Minibinder design against a Chloroflexota DUF1801 protein

The starting design is a 64-residue, three-helix minibinder that lays its second helix across strands of the target, a DUF1801 domain-containing protein (possibly just one domain of it) from a Chloroflexota bacterium.

Target: MGSGGHQTDLQAVARDRCAAISHCCENRRVTVDEFVQKKVPPQYRDLVSELRVLLRKNMPGIEELISYGVPMYRYDKPVAWITPSKSGVSLGFRDGTAIEDKHGLLKGKGKGARNVHMKKVEDIDKAALRDYIKQAVKLDRGRS

Starting design: MSEERRRAILRELRDMLRSIRRKFKDLEDVDILESRFDLLEDVDDDDDFEELADYFLDIYSELV

This is the structural model for those sequences.
Amino acid sequence: MGSGGHQTDLQAVARDRCAAISHCCENRRVTVDEFVQKKVPPQYRDLVSELRVLLRKNMPGIEELISYGVPMYRYDKPVAWITPSKSGVSLGFRDGTAIEDKHGLLKGKGKGARNVHMKKVEDIDKAALRDYIKQAVKLDRGRS
Amino acid sequence: MSEERRRAILRELRDMLRSIRRKFKDLEDVDILESRFDLLEDVDDDDDFEELADYFLDIYSELV
Repeated sequence: MGSGGHQTDLQAVARDRCAAISHCCENRRVTVDEFVQKKVPPQYRDLVSELRVLLRKNMPGIEELISYGVPMYRYDKPVAWITPSKSGVSLGFRDGTAIEDKHGLLKGKGKGARNVHMKKVEDIDKAALRDYIKQAVKLDRGRS
Repeated sequence: MSEERRRAILRELRDMLRSIRRKFKDLEDVDILESRFDLLEDVDDDDDFEELADYFLDIYSELV
């Protein structure tokens, strides 16, 4: 397996990762478009693009940016984010436990956030996700 | 990576999460950290685990 370096240098790995991210931001603006081209596995690029469209369409005035290393969707505070990986794409909602889950797609065990896991464009249930997104926006506005 | 190494990393990240929740118990960004930690506990693929752990650490460094 050859992973001994990771075991002994967890703190060093964390510092190295932070430094690398910092250098990238300092040298170039990182857009969500650029993130998709460089960090999202090719097979999931269409999936991520569909989610971006759905989020922007249903979140009036939302800011889309790279924050904490992922596409983030926020007003004054974070509302939702997209976490790509080699095994799929997750759409996370900060207020997930407060969302009424009529569709059964919300996953997670945390005290606030929930996630929807998808592996291909056909997994996108647009009606369900639109419902979750609308509830998330309403929850965010009610907290102001 | 070995199961024991994965558990050691999770244990350390859980301690970090507990510490920052104690310090910032009402901060919404801590809920984002909890979400990321929940994903870490369920991932079997080593590359996914490392990538999600990196994202956890990025969020953590923004809060401290």

From helix 2, binder I32 and S35 rest on target W81, and L39 on target N115 and H117. Acidic binder residues on either side reach target K77, R94 and K86. All structures here are computed, and each effect on binding is a model's judgment of the interface rather than a measurement. Every variant is built on the incumbent, the best design so far, and compared with it.

Variant 1. I32F changes the helix 2 residue on target W81. E41D changes one with no lasting contact, and S61E one that grazes target C18. The variant is predicted to associate about as readily as the incumbent, which stays. F32 spreads onto target Y68, V70 and M72, but binder E28 and D47 lose salt bridges to target R94 and K86, perhaps cancelling any gain.

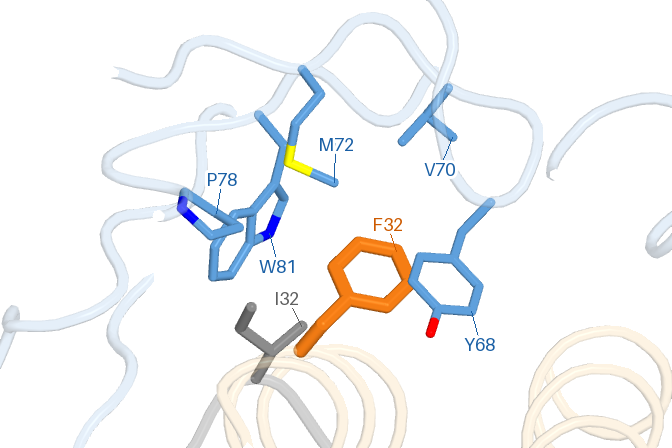
I32F beside target Y68, V70, M72, P78 and W81, with the old side chain gray, the new one orange and target residues blue, as in all close-ups. The close-ups each come from a single predicted structure, whose polar contacts are dashed; the discussion ignores those that don't recur across predictions.

Variant 2. L39A shortens the leucine on target N115 and H117, and D47T removes the helix 3 charge paired with target K86. Together they bring a predicted decline in binding. The binder cannot be placed reliably, and either the lost nonpolar surface or the lost salt bridge could be responsible.

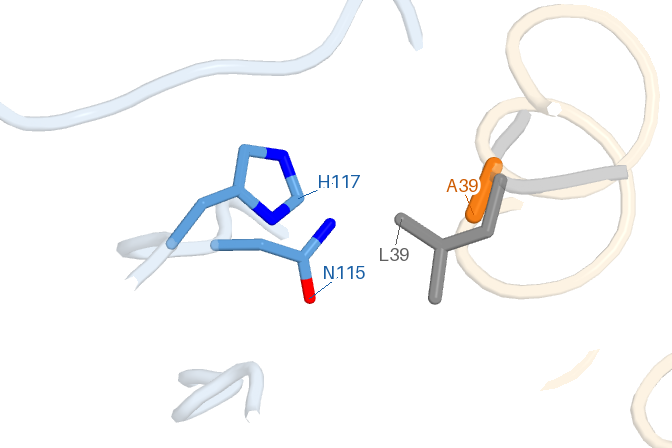
L39A laid onto the incumbent's pose, near target N115 and H117.

Variant 3. R5S in helix 1 and L57N in helix 3 replace residues that only brush target H6 and A14. The pair leaves predicted binding about where it was, and is not kept. Neither new residue holds a contact, suggesting that the old ones contribute little. The salt bridges to target R94 and K86 again disappear.

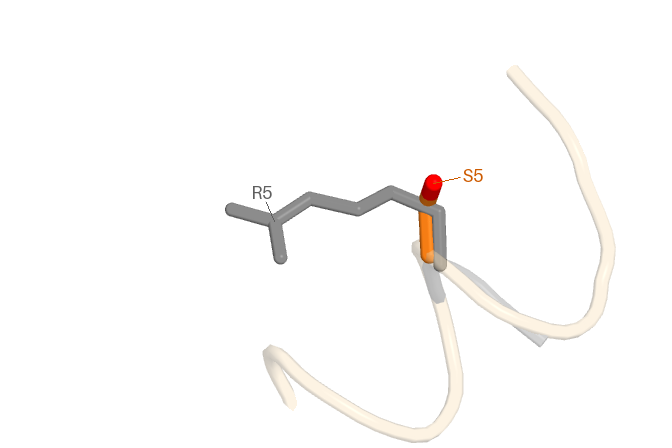
R5S, with the old binder laid onto the new pose and no target residue close enough to draw.

Variant 4. D38L, L39P and D48A alter an aspartate hydrogen-bonded to the backbone of target K109 and G110, the leucine on target N115 and H117, and an aspartate hydrogen-bonded to target K86 and S87. Predicted engagement fades. No dependable pose emerges. Nonpolar side chains cannot make those hydrogen bonds, and proline may also disrupt helix 2.

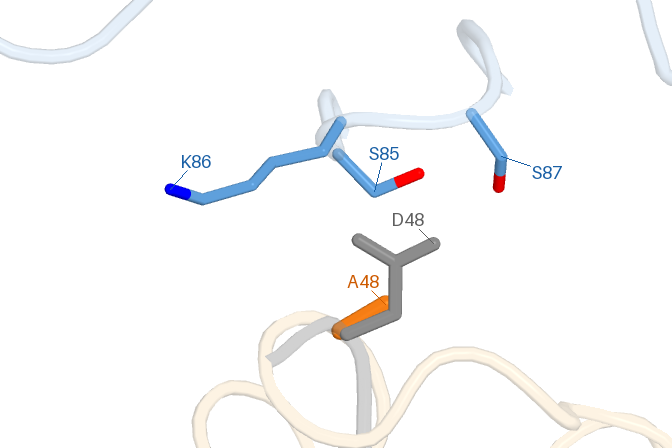
D48A laid onto the incumbent's pose, near target S85, K86 and S87.

Variant 5. E28Q neutralizes the loop residue paired with target K77 and R94, D31I changes another neighbor of R94, and L39T replaces the leucine on target N115 and H117. The computed outcome is little change, and the incumbent stays. The variant's placement is uncertain, so this is weak evidence that those side chains are dispensable.

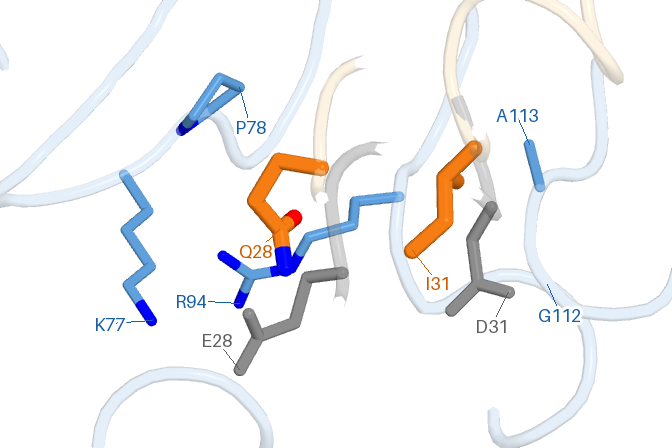
E28Q and D31I near target K77, P78, R94, G112 and A113.

Variant 6. R5V replaces the arginine grazing target H6, and D48R reverses the charge that hydrogen-bonds to the target's K86–S87 loop. With both, engagement is expected to be impaired. The model settles on no clear pose. Arginine probably suits this loop poorly, since it cannot accept backbone hydrogen bonds and brings positive charge toward K86.

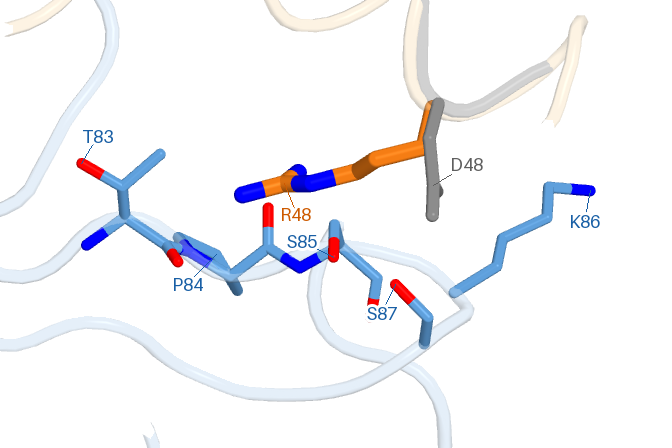
D48R laid onto the incumbent's pose, near target T83 through S87.

Variant 7. E28D shortens the partner of target K77 and R94, D29N neutralizes the loop residue hydrogen-bonded to target Y68, and D31E lengthens the helix 2 residue against R94. The variant is predicted to associate far more readily and becomes the incumbent. D28 pairs with K77 alone, N29 keeps its hydrogen bond while nestling against target Y68 and P78, and E31 spans target R94 and G112. Binder L63 also reaches Y68. A closer fit here plausibly outweighs the loss of binder D47's salt bridge, though no substitution is isolated.

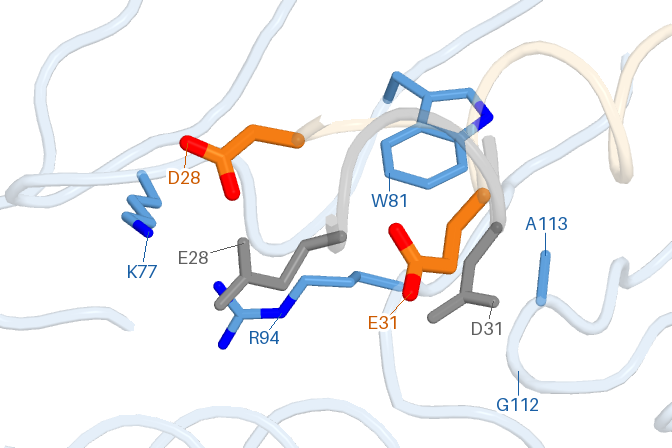
D31E and E28D near target K77, W81, R94, G112 and A113.

Variant 8. R21Y changes a helix 1 residue grazing target K111. D38N neutralizes the contact with target G108 and K109, and D54R reverses the charge paired with target R17. The result is a large predicted decline in binding. Y21 lies against K111, N38 keeps the backbone hydrogen bond, and R54 meets target V13 and R17 without a salt bridge. Removing acids near a basic surface may contribute, but the cause is unresolved.

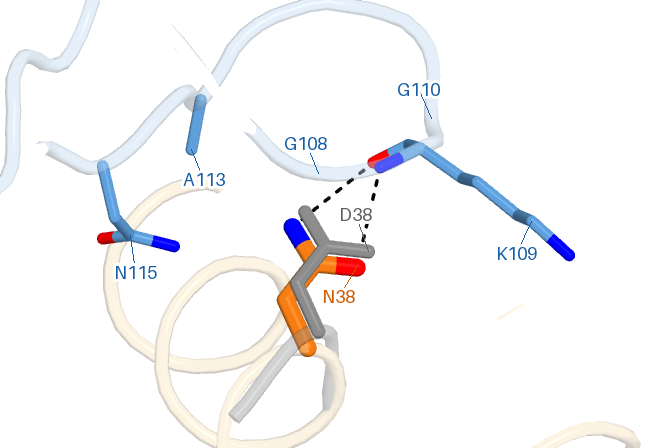
D38N near target G108, K109, G110, A113 and N115.

Variant 9. I32F enlarges the residue now seated among target Y68, M72, P78 and W81. It comes with E50M, at a position without lasting contact, and D54R, at the partner of target R17. The set sharply impairs predicted binding. F32 trades P78 for target V70, while M50 and R54 hold no contact. Binder N29 and E31 ease off target Y68 and G112, so the ring may unsettle its neighbors.

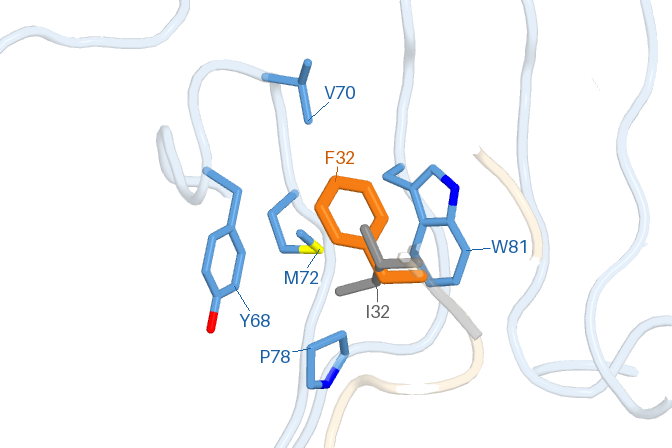
I32F among target Y68, V70, M72, P78 and W81.

Variant 10. L40V shortens a helix 2 residue without lasting target contact, and L57V shortens the leucine on target A14. Modelled engagement intensifies, and this variant becomes the incumbent. V57 touches target Q11 instead, V40 remains off the interface, and binder D54 stops lying against target R17 while keeping the salt bridge. These small changes do not explain the gain.

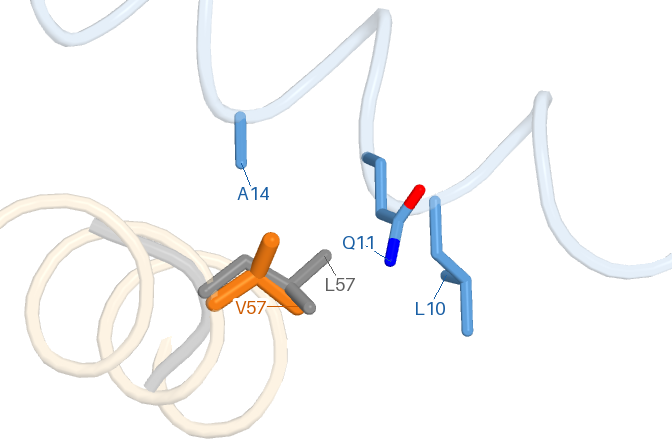
L57V near target L10, Q11 and A14.

Variant 11. S35I replaces the serine hydrogen-bonded to target W81 and N115, and D45H changes a loop residue that skims target S87. The predicted outcome is a large loss of engagement. The binder has no trustworthy placement. Isoleucine lacks a hydroxyl and adds bulk at the center of the interface, making it the likelier cause.

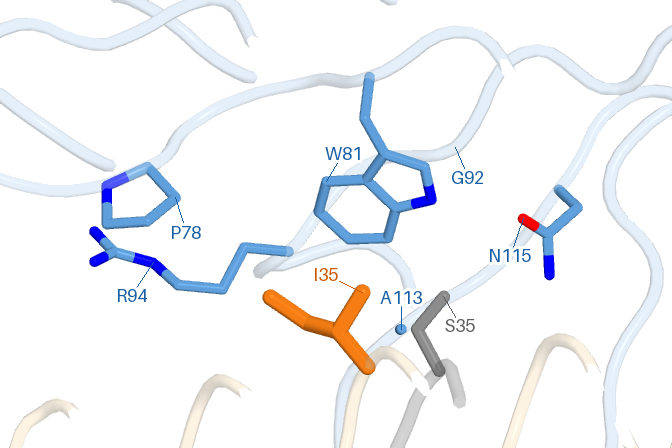
S35I near target P78, W81, G92, R94, A113 and N115.

Variant 12. R21V removes a positive charge near target K111. E34A truncates the glutamate hydrogen-bonded to the backbone of target K111, G112 and A113, and L39I reshapes the leucine now on target T83 and S90. Engagement is expected to be greatly impaired. The pose shifts: A34 holds no contact, I39 meets T83 and target S85, and binder E62 and L63 leave target Y68. Losing the glutamate's hold on the loop is a plausible reason.

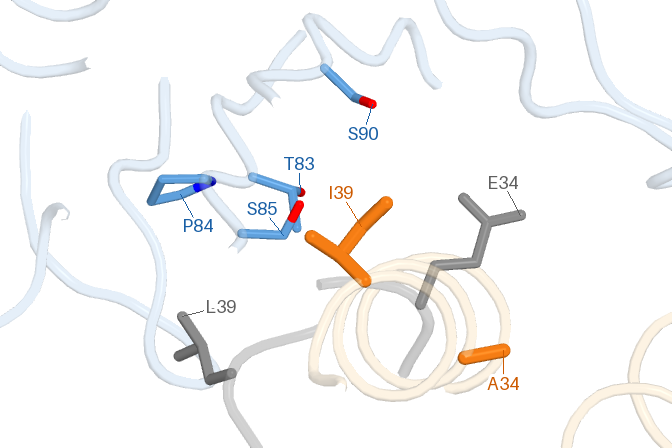
L39I and E34A, with the old binder laid onto the new pose, and target T83, P84, S85 and S90.

Variant 13. In helix 3, L52Y enlarges a residue grazing target T83 and S85, and I59V trims one on target Y68. The variant is predicted to associate far less readily than the incumbent. Y52 hydrogen-bonds to S85 and V59 still meets Y68, but the pose moves and binder D48 loses its own bond to S85. The tyrosine may gain its contact at the expense of a more useful one.

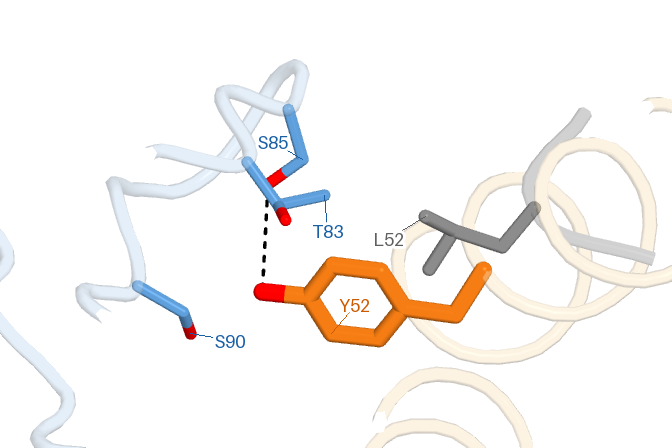
L52Y near target T83, S85 and S90.

Variant 14. D44E and Y55K change loop and helix 3 residues without lasting contacts, while D54R replaces the salt-bridge partner of target R17. They yield a predicted improvement in binding, and all carry forward in the new incumbent. The pose shifts, yet none of the new residues holds on to the target, leaving the gain unexplained. D54R also appears in variants 8 and 9, so it cannot by itself account for these opposite outcomes.

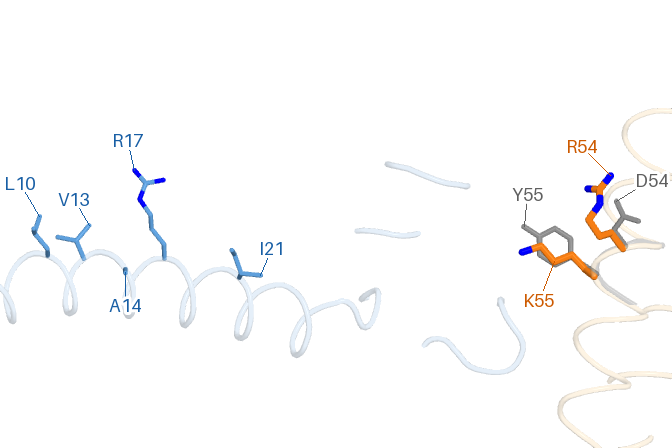
Y55K and D54R near target L10, V13, A14, R17 and I21.

Variant 15. I32F changes the residue among target Y68, M72, P78 and W81, and D38N the one on target G108 and K109. The pair impairs predicted binding. N38 preserves those contacts, although without a charge. F32 again reaches target V70, while both it and binder N29 lose P78, which suggests that the larger ring fits no better.

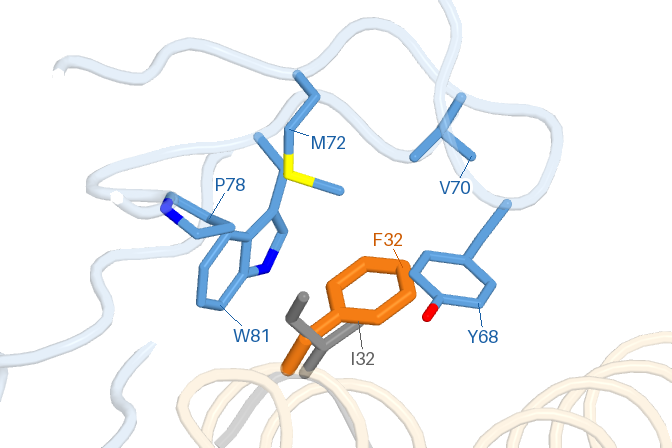
I32F with target Y68, V70, M72, P78 and W81.

Variant 16. I32F, in the same hydrophobic patch, is combined with E50M and D58S, which remove helix 3 acids that have no lasting partners. Predicted engagement weakens. M50 and S58 stay off the interface, F32 and binder N29 again lose target P78, and binder L63 leaves target Y68. The recurring rearrangement points toward phenylalanine, though reduced negative charge could also matter.

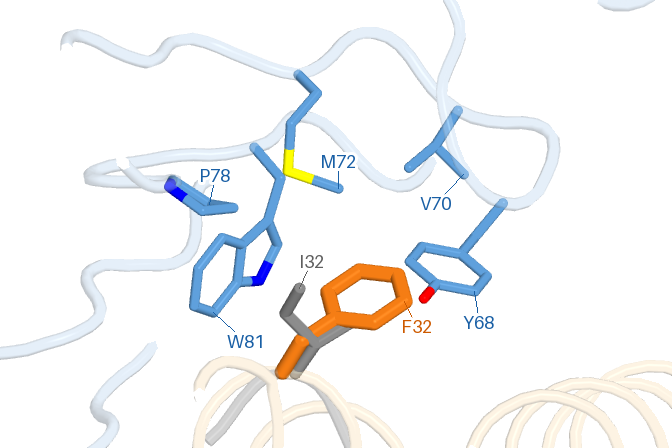
I32F against the patch of target Y68, V70, M72, P78 and W81.

Variant 17. I32V shrinks the residue in that patch, R36V replaces one brushing target V70 and T83, and L39E puts a charge where leucine meets target T83 and S90. The computed outcome is a large loss. V32 keeps target Y68 and W81 but misses M72 and P78, and V36 holds no contact. E39 hydrogen-bonds to S90 and touches target H117, which apparently does not make up for the reduced nonpolar packing.

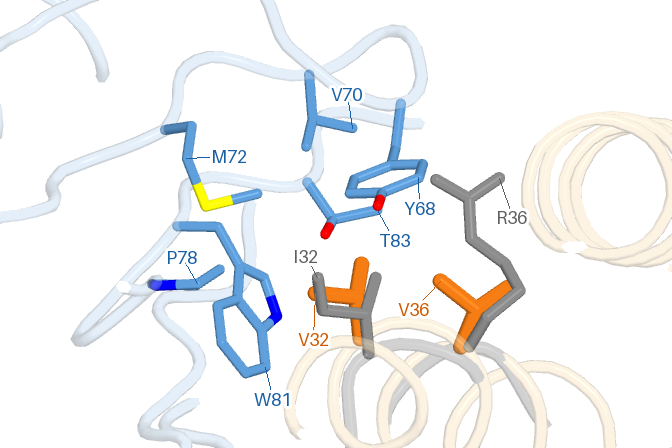
I32V and R36V near target Y68, V70, M72, P78, W81 and T83.

Variant 18. R21V replaces the arginine against target K111, L39K the leucine on target T83 and S90, and E41D a residue skimming target K109. Engagement is expected to be severely impaired. No reliable pose is found. Lysine at binder position 39 would be partly buried near a lysine-rich target loop, a possible cause.

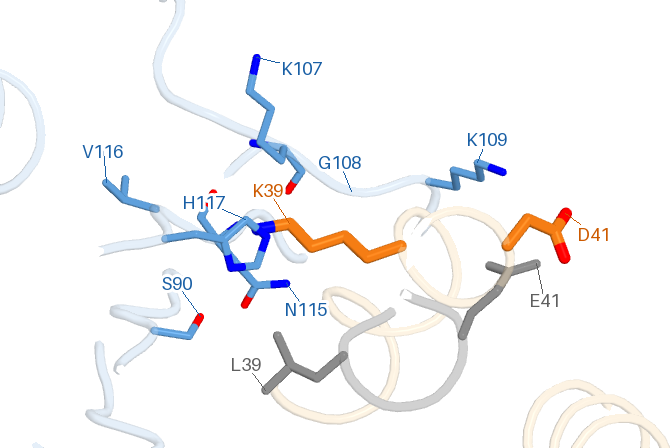
L39K and E41D laid onto the incumbent's pose, near target S90, K107–K109 and N115–H117.

The best design is variant 14, carrying E28D, D29N, D31E, L40V, D44E, D54R, Y55K and L57V. It is predicted to bind far better than the start, with a confidently modelled interface.

Final design: MSEERRRAILRELRDMLRSIRRKFKDLDNVEILESRFDLVEDVEDDDDFEELARKFVDIYSELV

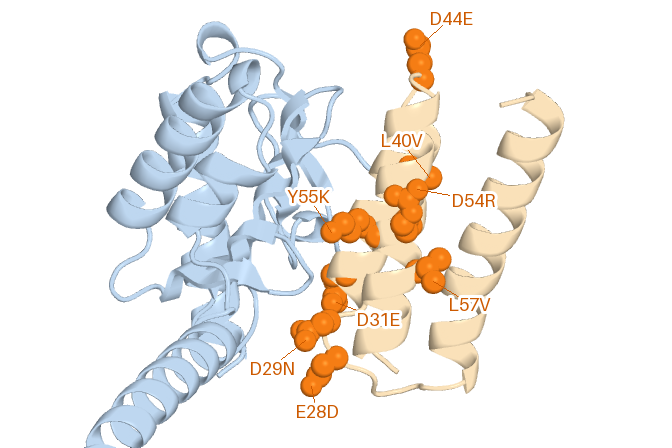
The final complex, with the target pale blue, the binder pale orange and side chains that differ from the start as orange spheres.

The predictions favor a mid-sized hydrophobic core ringed by polar contacts, although every variant changes several residues, so individual preferences are inferred. Isoleucine at binder position 32 suits target Y68, M72, P78 and W81, and leucine at 39 suits target T83 and S90. Between them, a small serine at 35 hydrogen-bonds to target W81 and N115. Binder N29, I59, E62 and L63 surround target Y68.

At the rim, the predictions favor acids: binder D28 for target K77, E31 for target R94, E34 and D38 for the backbone of the target's K109–A113 loop, and D48 for target S85–S87. They argue against resizing binder position 32, adding bulk at 35 or 52, putting a charge at 39, or removing the acids that hold the loops. An extra contact is no predicted benefit in itself, especially when it displaces an existing one.